# Editing a minibinder against a Tsukamurella SIMPL domain-containing protein

Target sequence: MSEVEFIVRGSHRVHLPAERGTVALTISREGPEPDAVFSVVAAGAESLSQDIKKLHRPASGPVTWWSSERLLTGSRRPWNDKGKQLPLVYWARVSFRVKFSDFDELNRFAARVAQRDDAELDGTSWTLTDKRRTSVEAEVRSAAVRDARKRAQVYADALDLGRVRPVAVADPGMLGSSSQRSVGTESRLADMSLGAPPAAAAQIDQTPREITVQHDVEARFVATQILTPDRADG

Starting binder: SLERYNELVAEFAEKAREGDVEGATEAFKEVVKLYFKLQQEGDAEDLDFEDLIAVFKELQALKEKEEEESASENQ

Co-folded model of the target and the binder:
């Protein structure tokens, strides 16, 4: 019995509207007096915390989760070429992450932060809820497997062979020869590594981005030649 | 040092109990200056950062109370 093997890559991609937006921002100050630097940052962080608490309702939003890091402080001594010792520059900062389910409220919050002289918006990341991401990832993986089978069947049909049967399914890079994979992987990695940063920063434009969920699989199928057809008695 | 830090915090607390906003402000400045110095020397990890925040909040409350009393008297 002559079997033909098909080693194929299946892929599926969906685009979904974001369900959460997480604003990252930093309250900070530098200056020559440590108490002034500390006081501005501590007061600013407390004021912002109180604003966020007014919005924070885990189940209904508009803020479903937030955190702040510990207030960090430090100092440095600037250098000059003339050998004079410059005064110390003191600094303090607090970073916040604020997750919104309501994007009109996110945009109003970001506008308020942008007006503060002690704050800087670091960016916004857009995500699905954990529940939605889990279910979508399962569906996308299933669809990627079906895509691999469809692709193998197209090849089998073009060769006048029968229905393909699955032999192996694997995550990318776990199925084929390493020499073939190395060449193909390098081309794919180069393309992927030259892509934009994962969080394309439309920081000025806080428009929610679509979330792309994509998975690839590698699969091996076999098919055989169509055998002699049955004859009806007649 | 940690001993001096605790002394300055205690001085702040005394000034704050007395309602001495100017004295509490000066003590606070010294607490923060020493905190930064100890941090630069790598010794701040032994200090209770929450104490520093609490000192700051208490000073702000003192200033807010004094400000409210001044505004009320000006009406």
């Amino acid at each position: 019995m002559s079997e033909v093997e098909f080693i194929v890559r299946g892929s599926h991609r969906v685009h979904l509207p974001a369900e959460r937006g997480t604003v990252a921002l930093t309250i900070s100050r530098e200056g020559p007096e440590p108490d002034a630097v500390f006081s501005v940052v501590a007061a600013g962080a407390e004021s912002l915390s109180q604003d966020i608490k007014k919005l924070h309702r885990p189940a209904s939003g508009p803020v479903t989760w937030w955190s702040s890091e510990r207030l960090l402080t430090g100092s440095r001594r600037p250098w000059n070429d003339k050998g004079k010792q410059l005064p110390l520059v003191y600094w303090a900062r607090v970073s916040f992450r604020v997750k919104f389910s309501d994007f009109d409220e996110l945009n109003r919050f970001a506008a308020r932060v942008a007006q503060r002289d002690d704050a800087e918006l670091d960016g916004t990341s857009w995500t699905l809820t954990d529940k939605r991401r889990t279910s979508v990832e399962a569906e996308v993986r299933s669809a990627a497997v079906r895509d691999a089978r469809k692709r193998a069947q197209v090849y089998a049909d073009a060769l006048d062979l029968g229905r393909v049967r699955p032999v192996a399914v694997a995550d990318p890079g776990m199925l084929g020869s390493s020499s073939q994979r190395s060449v193909g992987t390098e081309s794919r990695l180069a393309d992927m590594s030259l892509g934009a940063p994962p969080a394309a920063a439309a920081q000025i434009d806080q428009t929610p981005r679509e979330i792309t969920v994509q998975h690839d699989v590698e699969a091996r199928f076999v098919a055989t030649q169509i055998l002699t057809p049955d004859r009806a008695d007649g | 040092s940690l001993e001096r830090y605790n002394e300055l915090v205690a001085e702040f607390a005394e000034k704050a109990r007395e309602g001495d906003v100017e004295g509490a402000t000066e003590a606070f400045k010294e607490v923060v200056k020493l905190y930064f110095k100890l941090q630069q020397e790598g010794d701040a990890e032994d200090l209770d950062f929450e104490d520093l925040i609490a000192v700051f909040k208490e000073l702000q409350a003192l200033k807010e109370k004094e400000e409210e009393e001044s505004a009320s008297e000006n009406q």

Every structure and every effect on binding described here is a computational estimate, not a measurement.

## The target's Phe38 and Thr73

Would F36A likely compromise the binder's hold on the target? Yes, the predicted hold is far weaker. On the binder's second helix, Phe36 rests against the target's Pro34, Thr73, Gly74 and Tyr90. With alanine, the binder cannot be reliably placed, which suggests that a methyl group cannot replace a ring bridging the target's helix and strands.

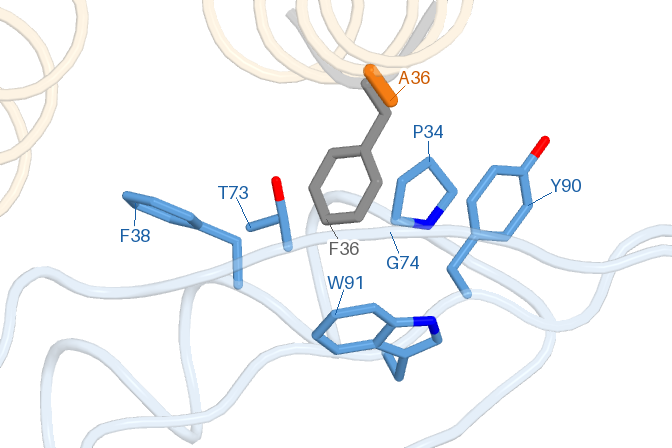
F36A near the target's Pro34, Thr73 and Tyr90, with the old side chain gray, the new one orange and target residues blue. Throughout, dashed lines are the polar contacts of just the one model drawn; a bond that most other predictions lack is treated as absent in the text.

If the running best acquires L52N, which way does binding move? Sharply downward, by prediction. Leu52, on the binder's third helix, lies against the target's Phe38. Asparagine leaves the docking uncertain, probably because its polar amide is a poor partner for an aromatic ring.

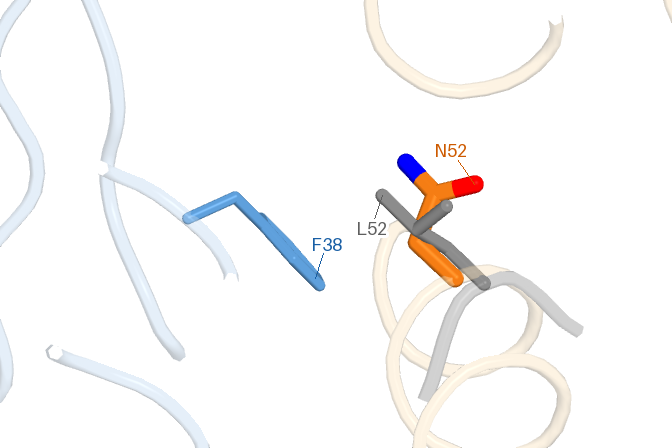
L52N beside the target's Phe38.

Does Q39M do anything to binding at all? Yes, it is predicted to weaken it. Gln39, on the binder's second helix, leans on the target's Thr73 and hydrogen-bonds to its backbone and side chain. Methionine only grazes that residue, apparently offering too little in return for the lost bonds.

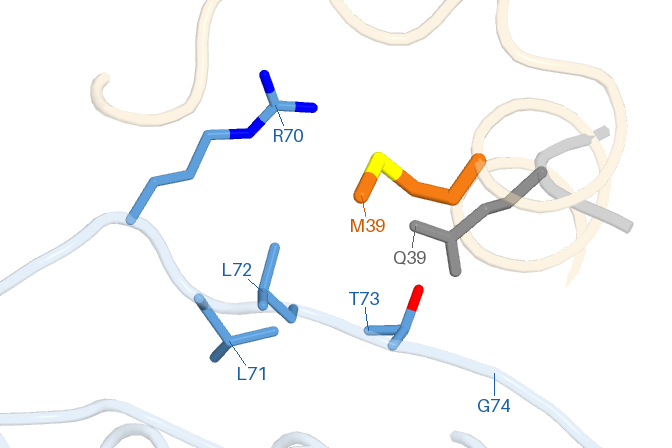
Q39M near the target's Leu71, Thr73 and Gly74.

How does F28T affect recognition of the target? Predicted recognition suffers badly. Phe28, on the binder's second helix, meets the target's Phe38, whereas threonine yields no dependable complex. Its short side chain probably cannot reach the target's ring.

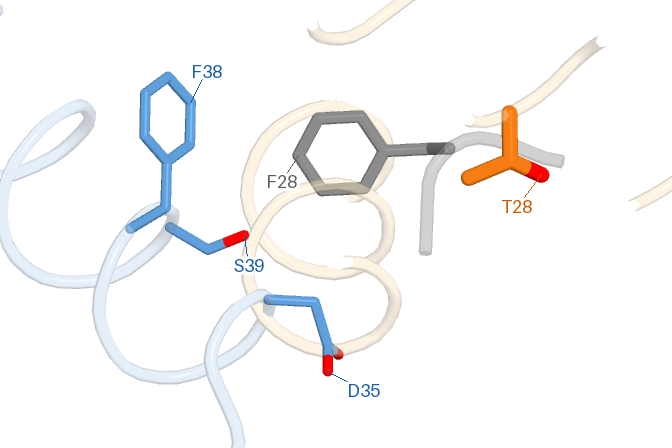
F28T with the target's Asp35, Phe38 and Ser39.

Suppose someone swaps in Y35H+Q39S. Is that an upgrade? No, a predicted downgrade. On the binder's second helix, Tyr35 hydrogen-bonds to the target's Arg70, and Gln39 to the target's Thr73. The shorter replacements may fall short of these partners, but their placement is unsure and neither can be blamed alone.

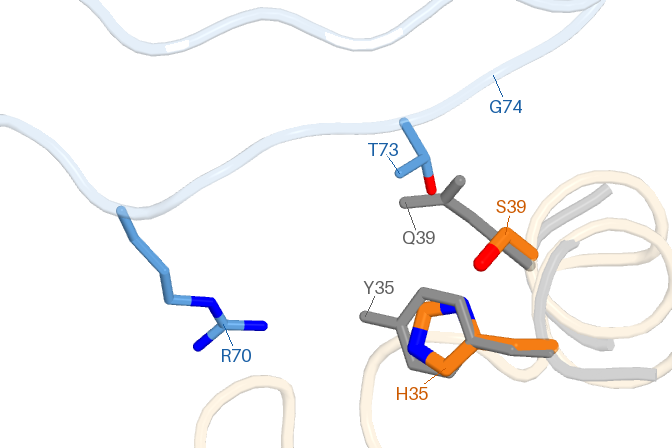
Y35H+Q39S near the target's Arg70 and Thr73.

## The target's helix and neighboring strand

Would F56D likely loosen the binder's grip? Yes, the modelled grip weakens. Phe56, on the binder's third helix, covers the target's Phe38, Ser39, Ala42 and Ala43. Aspartate gives no clear binding arrangement, plausibly because burying a charge against this largely nonpolar patch is costly.

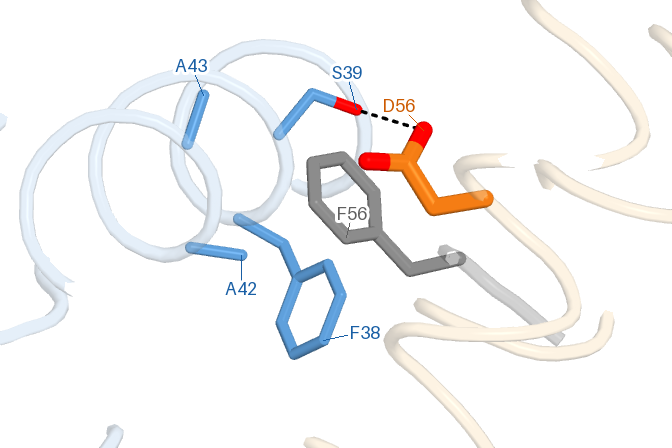
F56D with the target's Phe38, Ser39, Ala42 and Ala43.

Imagine the running best acquires V32F. Where does binding go? Downward, the predictions say. Val32, on the binder's second helix, nestles among the target's Pro34, Asp35 and Phe38. The new contacts are unresolved, but a phenyl ring may be too bulky for that space.

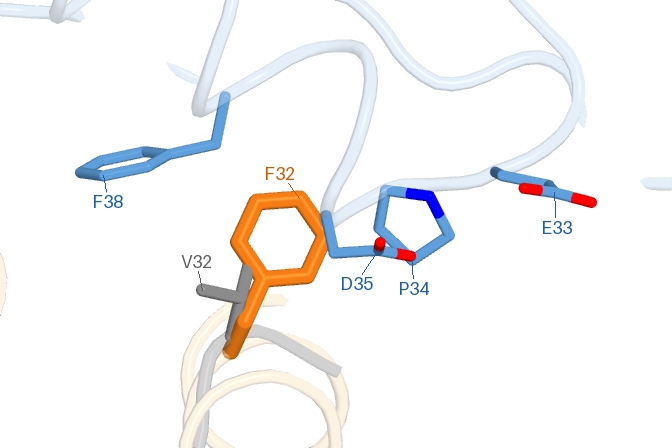
V32F among the target's Pro34, Asp35 and Phe38.

Does Q39V make any difference to binding? Yes, it strengthens predicted binding, and this candidate becomes the running best. Valine gives up glutamine's hydrogen bonds to the target's Thr73 and merely brushes it. Methionine does likewise and fares worse, so the contacts do not explain the gain. Perhaps a compact side chain is easier to accommodate than a long, flexible one.

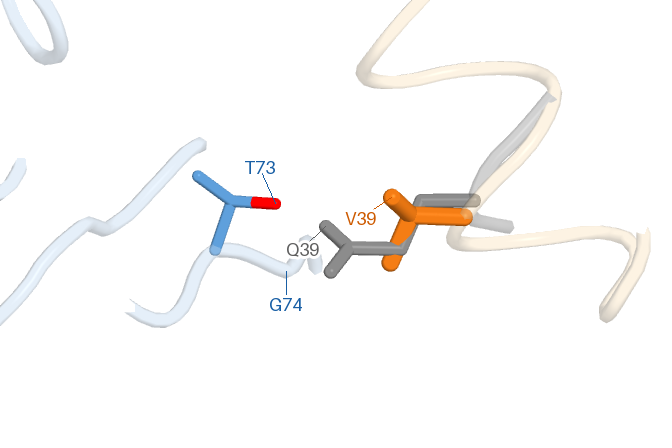
Q39V beside the target's Thr73 and Gly74.

What does V32N+Y35H mean for recognition of the target? Computed recognition falls steeply. In the running best, Val32 touches the target's Pro34, Asp35 and Phe38, while the binder's Tyr35 hydrogen-bonds to the target's Arg70 and leans on its Thr73. No trustworthy complex emerges after the edits. Lost nonpolar contact and shorter reach could both contribute.

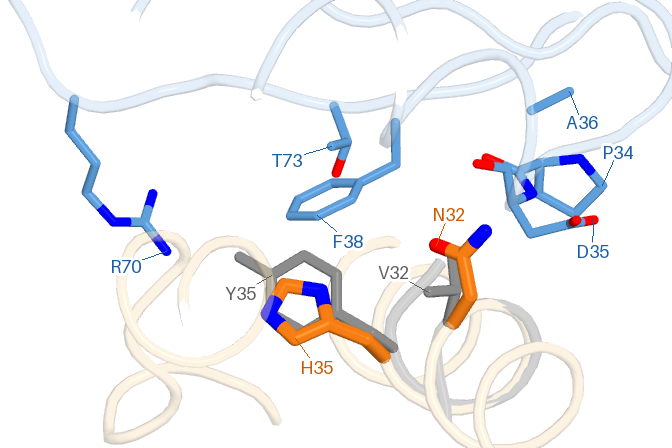
V32N+Y35H near the target's Pro34, Phe38, Arg70 and Thr73.

Suppose L52Q goes in. Is that a step up? No, a large predicted step down. Glutamine still meets the target's Phe38, as leucine does, but the binder's Phe56 loses that ring and its Ile53 picks up the target's Ala42. As with asparagine, a polar amide seems ill suited here, even when contact survives.

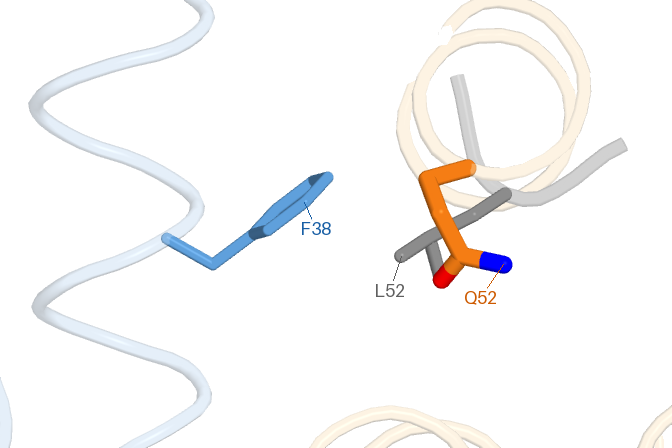
L52Q beside the target's Phe38.

Would F28V+V32I likely compromise the hold? Yes, severely, according to the prediction. The binder's Phe28 and Val32 both touch the target's Asp35 and Phe38, with the valine also reaching its Pro34. The edited binder has no convincing placement. Staying nonpolar appears insufficient, though the lost ring cannot be separated from the added bulk at position 32.

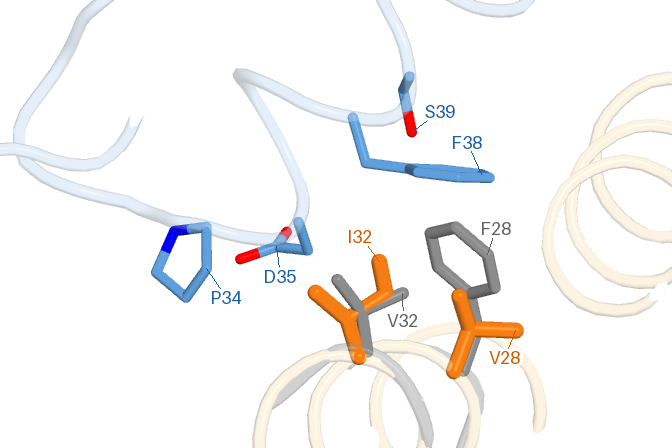
F28V+V32I with the target's Pro34, Asp35 and Phe38.

## Along the target's helix, from Pro34 to Glu46

If the running best acquires F28Y+K57R, which direction does binding take? Upward, by prediction, and both edits are carried forward. The binder's Tyr28 trades phenylalanine's contacts with the target's Asp35 and Phe38 for a hydrogen bond to its Ser39, something a hydroxyl group can supply. On the binder's third helix, Arg57 keeps lysine's salt bridge to the target's Glu46. The new bond or arginine's broader charged group might help, but neither is tested alone.

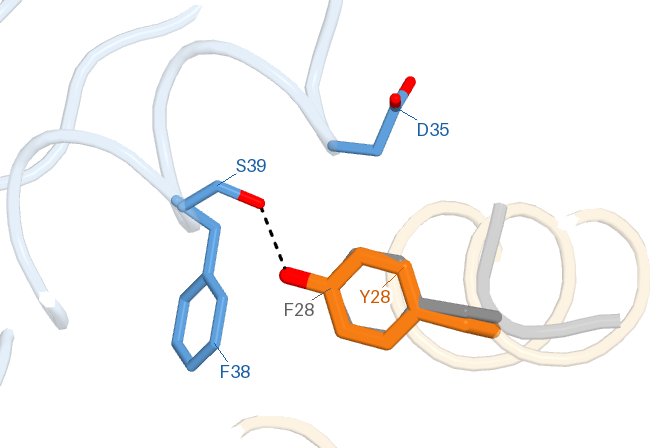
F28Y near the target's Asp35, Phe38 and Ser39.

Does R57Q change binding at all? Yes, it greatly weakens predicted binding. Neutral glutamine cannot preserve the salt bridge between the binder's Arg57 and the target's Glu46, and the docking becomes doubtful. That charge pair probably anchors this end of the interface.

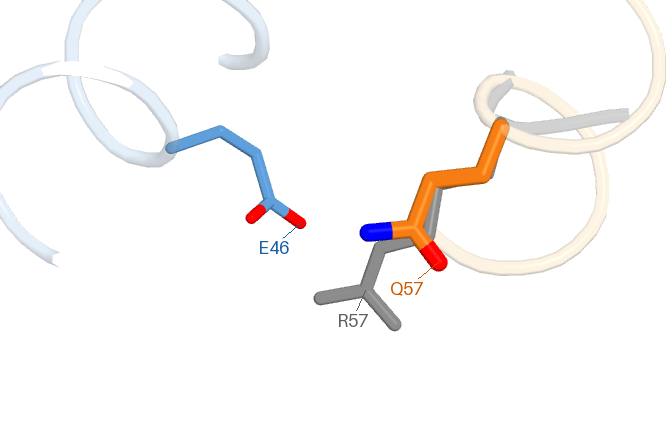
R57Q beside the target's Glu46.

How well does the binder recognize its target after L52F? Far less well, in the model. Phenylalanine retains leucine's contact with the target's Phe38, but the binder's Tyr35 comes away from the target's Thr73. The larger ring may shift the binder's seating, so size seems to matter here alongside polarity.

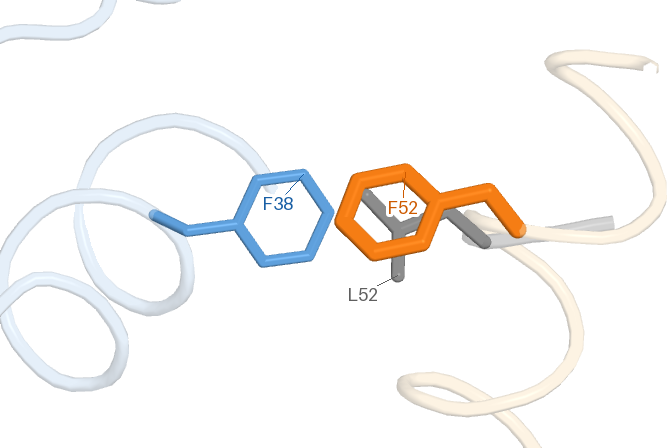
L52F next to the target's Phe38.

Suppose someone introduces V32R+Q40E. Is that an upgrade? No, a major predicted downgrade. Beforehand, the binder's Val32 sits against the target's Pro34, Asp35 and Phe38, and Gln40, on the same binder helix, hydrogen-bonds to the target's Ser75. Afterward, no arrangement is reliable. Arginine may crowd the valine's site, and glutamate's side chain cannot donate a hydrogen bond, so either could be responsible.

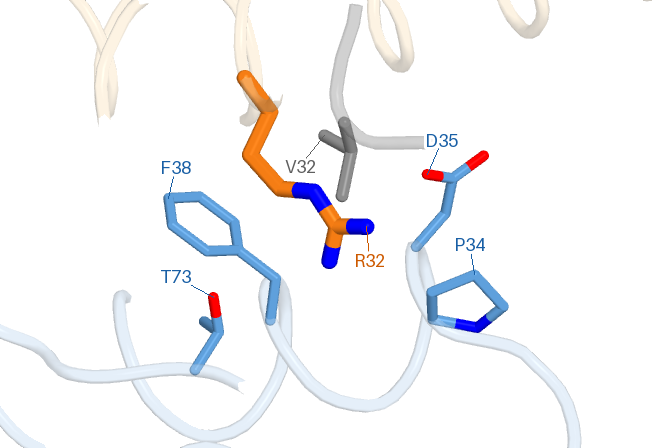
V32R among the target's Pro34, Asp35, Phe38 and Thr73.

Would K29Y+V39G likely undermine the hold? Yes, the expected hold is much poorer. Lys29, on the binder's second helix, lies against the target's Asp35, while the binder's Val39 skims the target's Thr73. The new contacts are uncertain. Removing a positive charge near aspartate may hurt, as may putting flexible glycine in a helix.

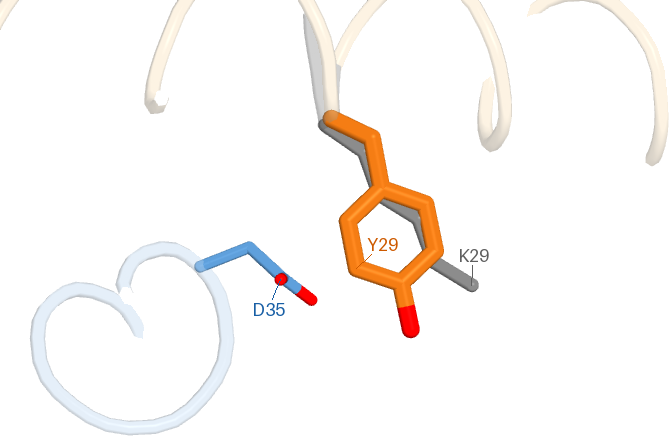
K29Y beside the target's Asp35.

## The binder's third helix

Should the running best acquire F49S, which way would binding move? Upward, the predictions indicate, making this candidate the running best. The binder's Phe49 rests on Arg70 in a target loop. Serine instead touches the target's Leu71 and hydrogen-bonds to its backbone. The binder's Ile53 also reaches that leucine, while its Phe56 leaves the target's Phe38. A small polar residue may let the helix settle closer to the loop.

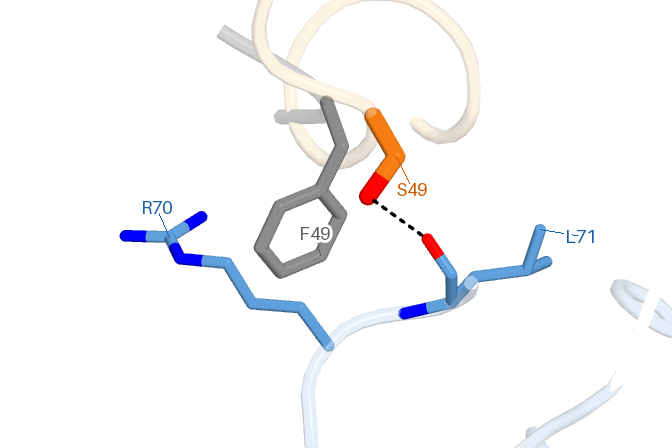
F49S near the target's Arg70 and Leu71.

Does L52V+R57K do anything to binding? Not really: the predicted effect is neutral, and the running best stays. Valine keeps the contact with the target's Phe38, lysine keeps the salt bridge to its Glu46, and the binder's Phe36 gains contact with the target's Gly74. Conserving nonpolar character and charge appears sufficient, although opposing effects could cancel.

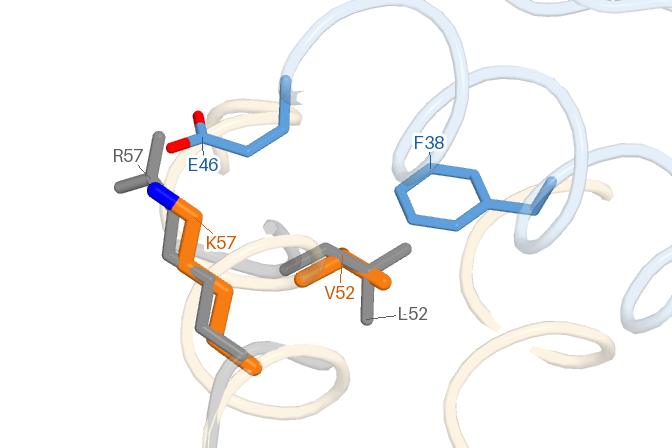
L52V+R57K with the target's Phe38 and Glu46.

## The interface as a whole

The best design carries F28Y+Q39V+F49S+K57R. It is predicted to bind far better than the starting binder, and its interface is modelled with confidence.

Final sequence: SLERYNELVAEFAEKAREGDVEGATEAYKEVVKLYFKLVQEGDAEDLDSEDLIAVFRELQALKEKEEEESASENQ

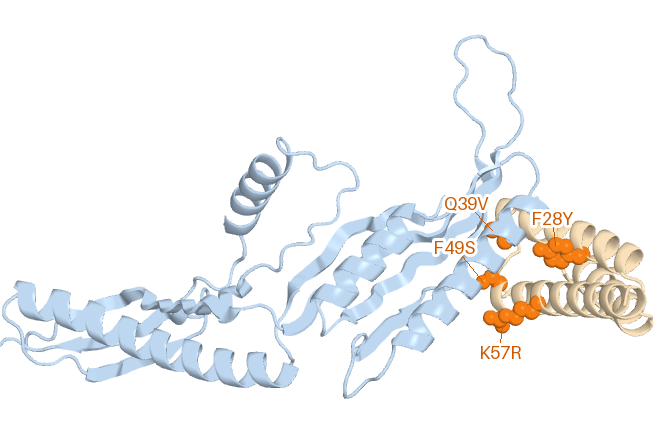
The final complex, with the target pale blue, the binder pale orange and side chains that differ from the start as orange spheres.

The predictions favor a closely fitted nonpolar core around the target's Phe38, formed by the binder's Val32, Phe36, Leu52 and Ile53, with its Phe56 covering the target's Ser39, Ala42 and Ala43. On the binder, they favor aromatic rings at positions 28, 36 and 56, valine at 32 and 39, and a modest aliphatic side chain at 52.

Around that core, they favor a positive charge at binder position 57 facing the target's Glu46, and serine at 49 meeting the backbone of the target's Leu71. In the final model, the binder's Tyr28 and Gln40 also hydrogen-bond to the target's Ser39 and Ser75, respectively, and the binder's Asp48 forms a salt bridge with the target's Arg70.

The predictions argue against stripping the rings from binder positions 28, 36 or 56, putting bulky residues at 32 or 52, placing polar amides at 52 or methionine at 39, and neutralizing the charge at 57.